The target was a DUF371 domain-containing protein: MSDPTTTSDGGERKDDIDERERTLEEIIHARGHENVSAEHASTFEVSTDDFLTPAGDCILAIEADRAPADFDPEFVAACQQRDATITVTLEADGHRDSVRGRGDPELEFSSERSAVGRTSEYVDERTIALESEHAAEGFDRDLVDSLAAGADVTVTITVSVDD

The starting minibinder was: MSLEKAKELVDKYFEDPKLREGLKFALDIYALTKSENLMLAVGESFINKYAKSPEEAEKAKKTFKIILEGLAGGLEEEALKKLEQ

Predicted structure:
């Protein structure tokens, strides 16, 4: 008597939503630091480093528990679509602010050290979003004050792709 | 901007030989680690050690930061323009 235990492949899922948009997210937990100033005009950064000097004016948070190399392949693939919208949201002490940029096929998501959003189109291993609507200097100053007080911060990176 | 171009700019804008070598070492650290934070910390340590006044140190830090932006941000033309000021 054989008892066929079949591993179900789940069957095909029908997409019953006529939406032409898919949304995915990745979350990083980090913290601020007394030297956070958020005054950089072209980039913003979240780093796994455990220190920050005053010169690091693009860095919003340190001691990040994850870096781009840790992100889910499906999330990364979505960010690599030419029409992807990438939104980076920081929340600390009840203050929240977001900035929007775009994806690009050339994004690498290969850094094990930090994630960088850019107002430019420059791509390196750290870059997670291009043509960001603003850089570090554009983040809400109440949020930045919380980061400068050393608050824990949640960084949520959301990608949305049409079609 | 290439690492080699960044080192040329260090030679052009910094005259103290020990500071030049320290800043080039900081640039090498960036190339190996891709950490702006670490590069800046190392570079500023050399600037603080060799600058003859607080004002000279601040000018040196500003100049080095511009070179970093050219190297790490892909902003060579903008960096070169700022350095001519």
């Amino acid at each position: 008597m054989s008892d066929p235990t079949t591993t179900s492949d789940g069957g095909e899922r029908k997409d019953d939503i006529d939406e032409r948009e898919r949304t995915l997210e990745e979350i990083i937990h980090a913290r601020g630091h007394e030297n956070v100033s958020a005054e950089h005009a072209s980039t913003f950064e979240v780093s796994t480093d455990d220190f920050l000097t005053p010169a690091g004016d693009c860095i919003l948070a340190i001691e990040a528990d994850r870096a781009p190399a840790d992100f889910d392949p499906e999330f990364v693939a979505a960010c690599q679509q030419r029409d992807a919208t990438i939104t980076v949201t920081l929340e600390a002490d009840g203050h929240r602010d977001s900035v929007r940029g775009r994806g690009d096929p050339e994004l690498e998501f290969s850094s094990e050290r930090s994630a960088v959003g850019r107002t430019s189109e420059y791509v390196d291993e750290r870059t997670i979003a291009l043509e960001s609507e603003h850089a570090a200097e554009g983040f809400d100053r109440d949020l930045v004050d919380s980061l400068a007080a050393g608050a824990d911060v949640t960084v949520t990176i959301t990608v949305s792709v049409d079609d | 901007m290439s690492l080699e171009k960044a080192k040329e700019l260090v030679d052009k804008y910094f005259e103290d030989p020990k500071l030049r070598e320290g800043l080039k070492f900081a640039l090498d650290i960036y190339a190996l680690t891709k950490s702006e934070n670490l590069m800046l910390a190392v570079g500023e340590s050399f600037i603080n050690k060799y600058a003859k006044s607080p004002e000279e140190a601040e000018k040196a830090k500003k100049t080095f930061k511009i070179i970093l932006e050219g190297l790490a941000g892909g902003l060579e033309e903008e960096a070169l323009k700022k350095l001519e000021q």

All structures and binding outcomes described here were computed, and none was measured experimentally.

The first mutant carried A72V in helix 4, where the backbone of Ala72 hydrogen-bonded to target Arg126. With this mutation, affinity was predicted to rise. The backbone of Val72 bonded to target Arg118 instead, suggesting that the larger side chain shifted how the helix sat. This mutant became the reference, the design on which mutations were made and judged until another surpassed it.

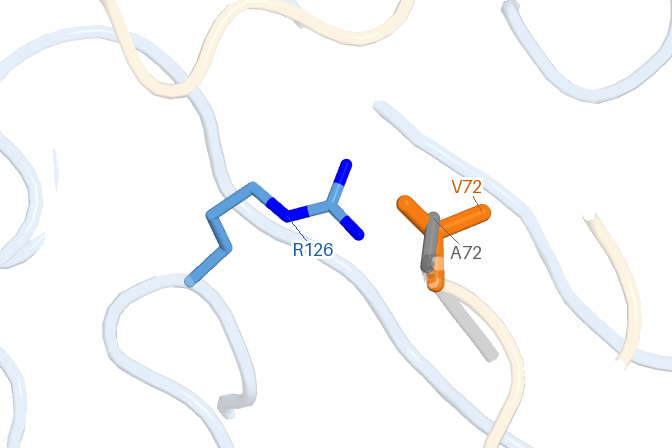
A72V is shown with target Arg126, the old side chain in gray, the new in orange and the target in blue. In every panel, a dashed line is a polar contact in that particular model; the text goes by what most predictions agree on, which may be fewer bonds.

S35D/N37W altered loop residue Ser35 and helix 3 residue Asn37, both hydrogen-bonded to target Asp49. Ser35 also lay against target Arg113, while Asn37 bonded to the target's Phe51 backbone and contacted Phe51 and Ile59. Judged against the reference, the predicted hold was far looser. No reliable binding pose emerged. Charge repulsion from Asp49 or crowding by tryptophan could have been responsible.

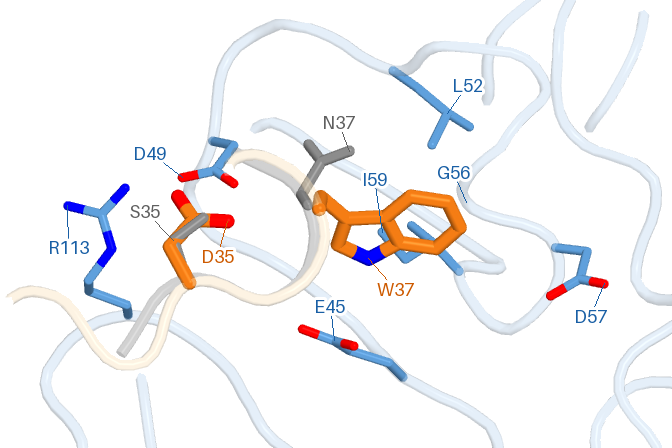
S35D/N37W is superimposed on the reference pose, with target residues including Asp49, Ile59 and Arg113.

E36D/L71W changed Glu36 in helix 3, which formed a salt bridge with target Arg126 near the like-charged target Glu45, and Leu71 in helix 4, which grazed target Tyr122. In this mutant, the modelled interaction was strengthened. Both new residues kept their predecessors' contacts, leaving the gain unexplained. The pair was carried forward.

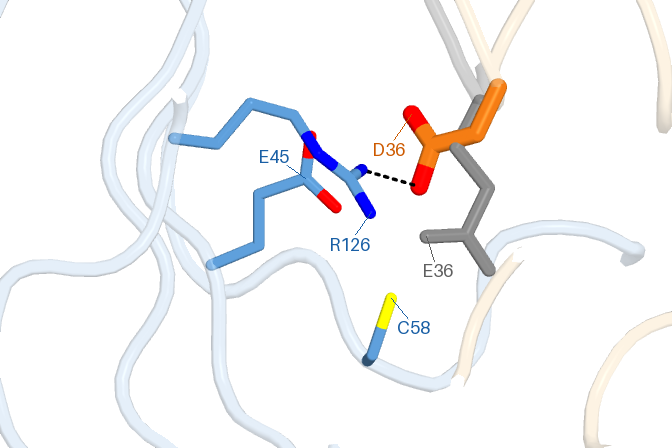
E36D is shown with target Glu45, Cys58 and Arg126.

D36R/G74M replaced Asp36, salt-bridged to target Arg126, and loop residue Gly74, in marginal contact with target Tyr122. According to the prediction, the binder became much worse at holding the target. It could not be placed with confidence. Arg126 may have repelled the new arginine, or the loop may not have accommodated methionine.

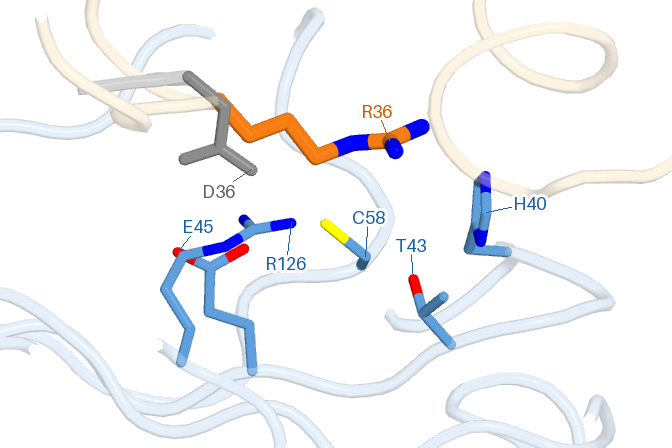
D36R is shown with target His40, Thr43, Glu45, Cys58 and Arg126.

E44L replaced a helix 3 glutamate that rested against target Ala55. When this mutation was made, predicted binding went down. Leu44 still rested on Ala55, so the contacts offered no explanation, although a polar side chain may have suited the site better.

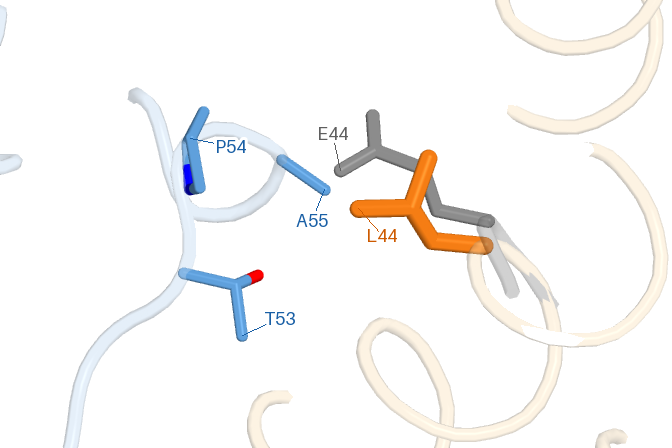
E44L is shown with target Thr53, Pro54 and Ala55.

D36N/G73D changed Asp36, which lay near target Glu45 and paired with target Arg126, and Gly73 in helix 4, which brushed target Arg118 and Tyr122. Affinity was predicted to rise in a binder carrying both. Asn36 hydrogen-bonded to Glu45, and Asp73 formed salt bridges with Arg118 and Arg126. Hydrogen bonds also appeared from binder Tyr30, the Thr33 backbone and Glu44 to target Arg126, Arg113 and Thr53, respectively. Moving a negative charge away from an acidic neighbour and toward the arginines probably helped, though neither mutation was tested alone. This mutant became the reference.

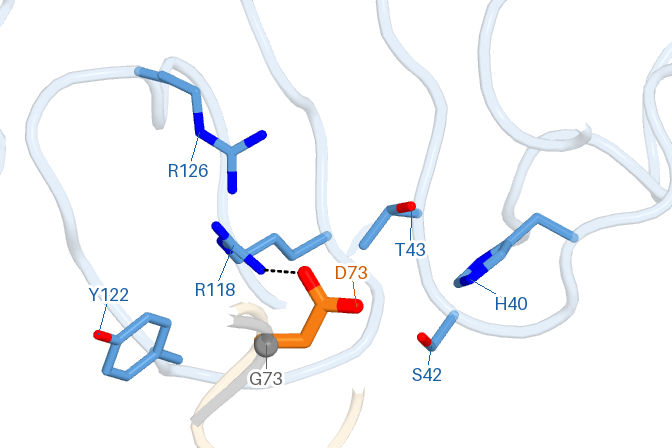
G73D is shown with target residues including Arg118, Tyr122 and Arg126.

E44L/D73L put leucines in place of Glu44, now hydrogen-bonded to target Thr53 and the Ala55 backbone, and Asp73, paired with target Arg118 and Arg126. Relative to the reference, the computed hold was much looser. No dependable pose was found, plausibly because leucine could supply neither set of polar contacts.

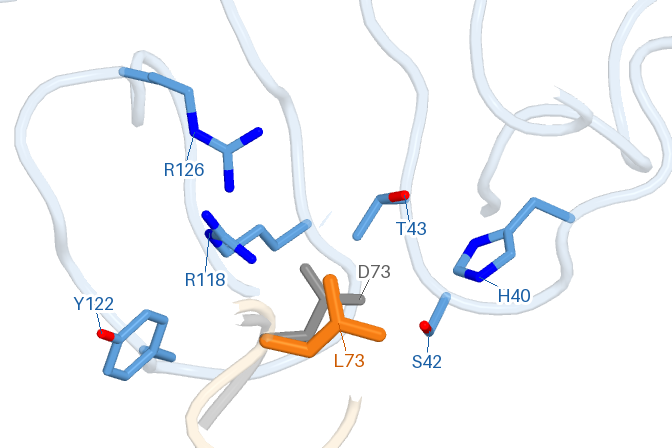
D73L is shown with target residues including Thr43, Arg118 and Arg126.

S35M/N36D altered Ser35 and Asn36, hydrogen-bonded to target Asp49 and Glu45, respectively. The modelled interaction was greatly weakened in this mutant. Met35 lay against target Phe51 and Arg113 without bonding to Asp49. Asp36 returned a negative charge beside Glu45 and paired with target Arg126, which binder Asp73 no longer engaged. The added packing apparently did not offset the disturbed polar network.

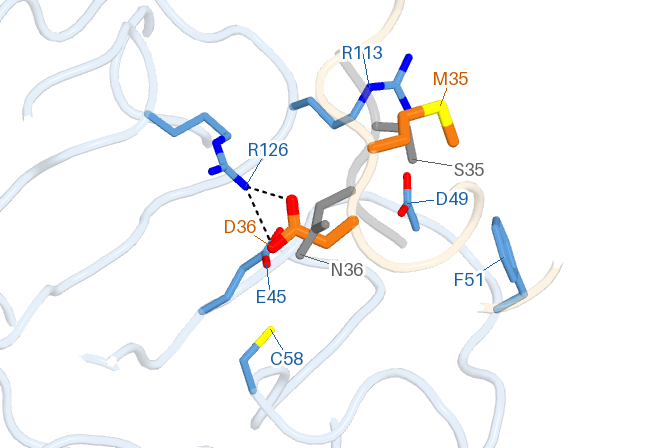
S35M/N36D is shown with target residues including Glu45, Asp49, Arg113 and Arg126.

N36F/A41S replaced Asn36, the partner of target Glu45, and Ala41 in helix 3, which lightly touched target Phe51 and Thr53. The prediction made this binder far worse at holding the target. Phe36 contacted target Cys58 and Ser41 contacted Phe51, but the Glu45 bond was gone and binder Glu44 lost contact with target Ala55. The bulky ring may have displaced helix 3, although a contribution from serine could not be excluded.

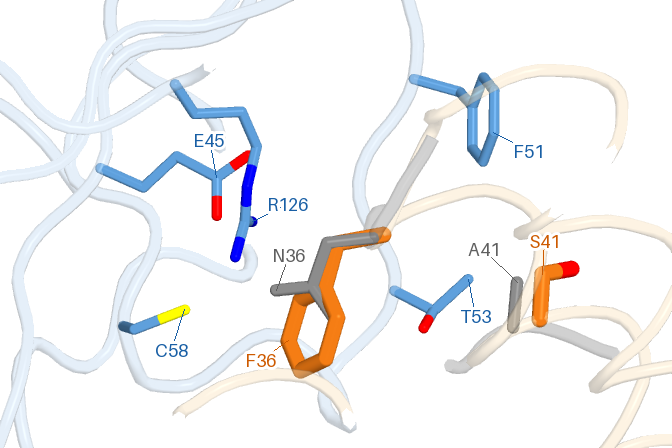
N36F/A41S is shown with target Glu45, Phe51, Thr53, Cys58 and Arg126.

T33Q/N36W changed Thr33 in helix 2, whose backbone bonded to target Arg113, and again the Glu45-bonded Asn36 of the binder. With these mutations made, computed binding went down. Gln33 added a side-chain hydrogen bond to Arg113, and Trp36 leaned on target Cys58, while binder Glu44 lost its contacts with target Thr53 and Ala55. As with phenylalanine, aromatic packing seemed a poor substitute for the bond to target Glu45.

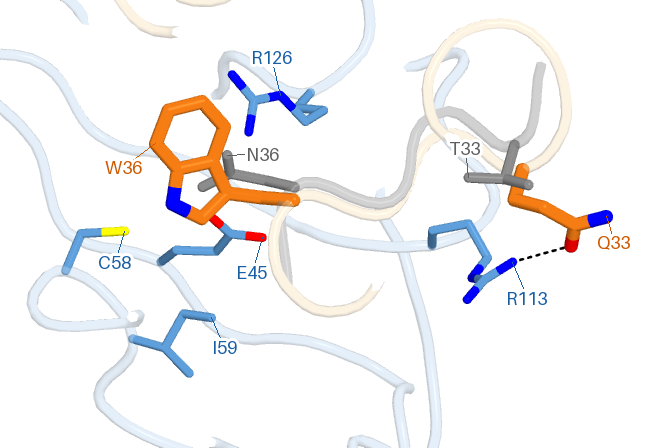
T33Q/N36W is shown with target Glu45, Cys58, Ile59, Arg113 and Arg126.

E44A/D73L altered Glu44, bonded to target Thr53 and Ala55, and Asp73, salt-bridged to target Arg118 and Arg126. For a binder carrying this pair, affinity was predicted to fall sharply. Ala44 scarcely reached Ala55, and Leu73 settled against target Thr43. These nonpolar side chains probably could not make up for the lost hydrogen bonds and charge pairing.

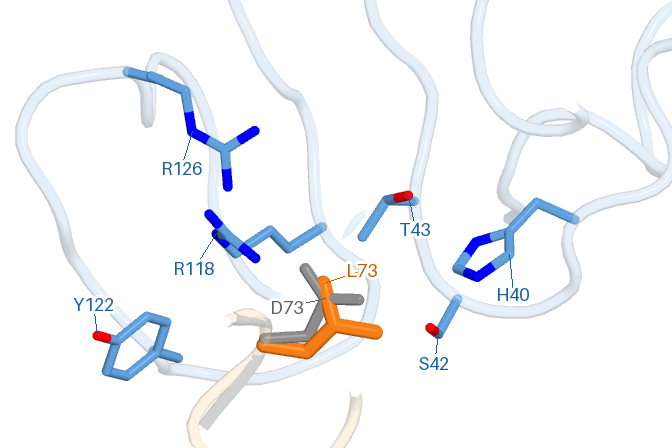
D73L is shown with target His40, Ser42, Thr43, Arg118, Tyr122 and Arg126.

Y30A/N37M replaced Tyr30 in helix 2, hydrogen-bonded to target Arg126, and Asn37, bonded to target Asp49 and the Phe51 backbone. Compared with the reference, the expected hold was far looser. The complex could not be modelled reliably. Neither new side chain could reproduce those bonds, which likely mattered, but their separate effects were unresolved.

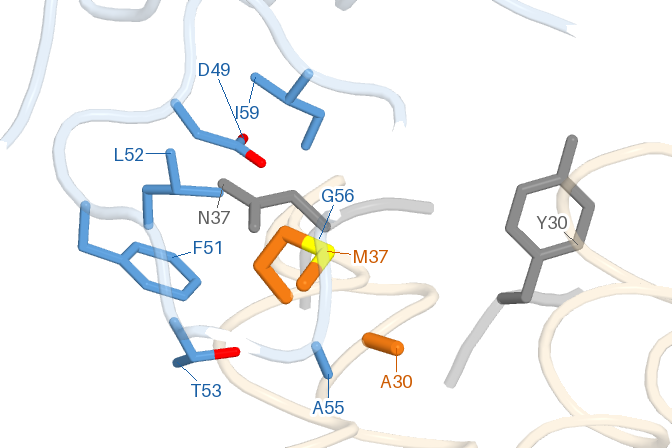
Y30A/N37M is shown with target residues including Asp49, Phe51 and Ile59.

G74V changed only the loop glycine that skimmed target Tyr122. In this mutant, the predicted interaction was greatly weakened. Val74 packed against Tyr122, but binder Thr33, Ser35 and Asp73 lost their bonds to target Arg113, Asp49 and Arg126, respectively, and Ser35 bonded to Arg113 instead. Glycine's small size or backbone freedom may have been needed to seat the binder.

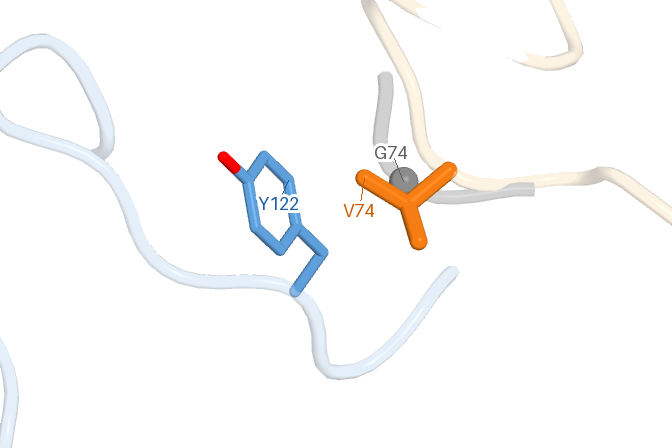
G74V is shown with target Tyr122.

G74L placed leucine at the same glycine beside target Tyr122. According to the prediction, it left the binder much worse at holding the target. No trustworthy pose was obtained. Together with the valine and methionine mutants, this suggested that the loop tolerated bulky side chains poorly.

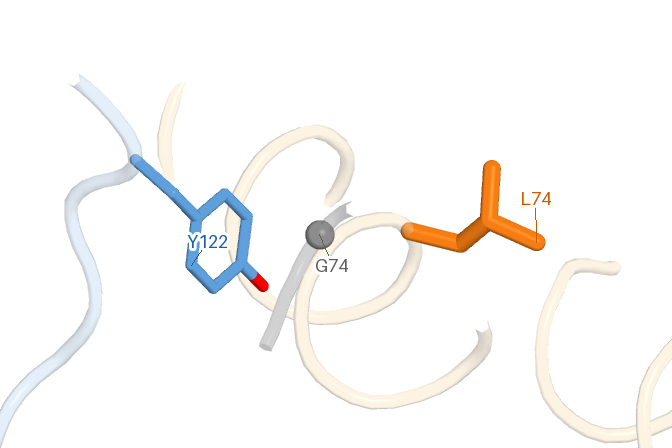
G74L is superimposed on the reference pose, with target Tyr122.

S35Y/L38W altered Ser35, which bonded to target Asp49 and touched target Arg113, and Leu38 in helix 3, which lay against target Phe51. When both mutations were made, predicted binding dropped steeply. The binder's placement was uncertain, perhaps because the large rings crowded a closely fitted region.

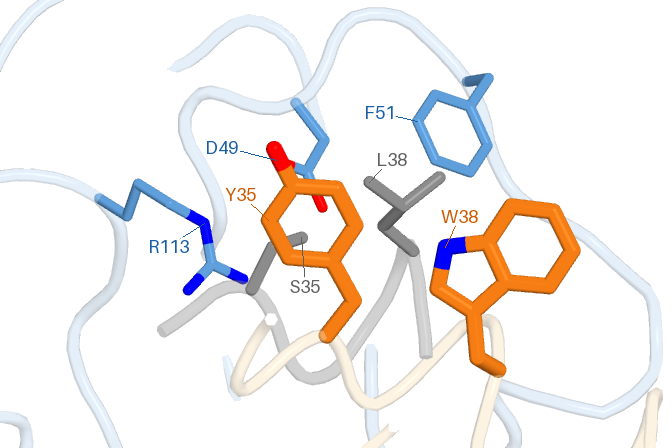
S35Y/L38W is shown with target Asp49, Phe51 and Arg113.

The best design was the reference established by D36N/G73D. It differed from the start by E36N/L71W/A72V/G73D and was predicted to bind far better, through a confidently modelled interface.

Its sequence was: MSLEKAKELVDKYFEDPKLREGLKFALDIYALTKSNNLMLAVGESFINKYAKSPEEAEKAKKTFKIILEGWVDGLEEEALKKLEQ

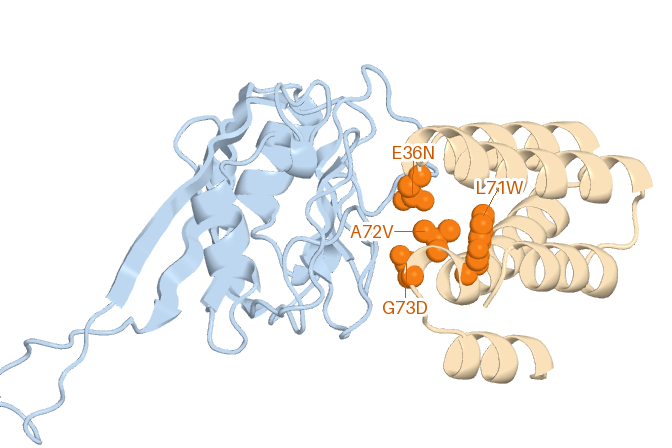
The final complex is shown with the target in pale blue, the binder in pale orange and the side chains that differ from the start as orange spheres.

Overall, the predictions favored compact polar side chains at binder positions 35 to 37: serine facing target Asp49, a neutral asparagine facing target Glu45, and another asparagine bonding to Asp49 and the target's Phe51 backbone. They also favored aspartate at 73, beside target Arg118 and Arg126, and glutamate at 44, beside target Thr53 and Ala55. Binder Leu38 and Leu40 supplied nonpolar packing against target Phe51 and Ala55. Binder Tyr30 and the Thr33 backbone hydrogen-bonded to target Arg126 and Arg113, and binder Lys34 and Lys65 paired with target Glu125 and Asp57. Valine was preferred to alanine at 72, and glycine was best retained at 74.

The predictions disfavored designs with bulky residues at 35 to 38 or at 74, or with nonpolar replacements for the acidic residues at 44 and 73. Only the preferences at 44, 72 and 74 rested on single mutations, and the rest were inferred from paired mutations and modelled contacts.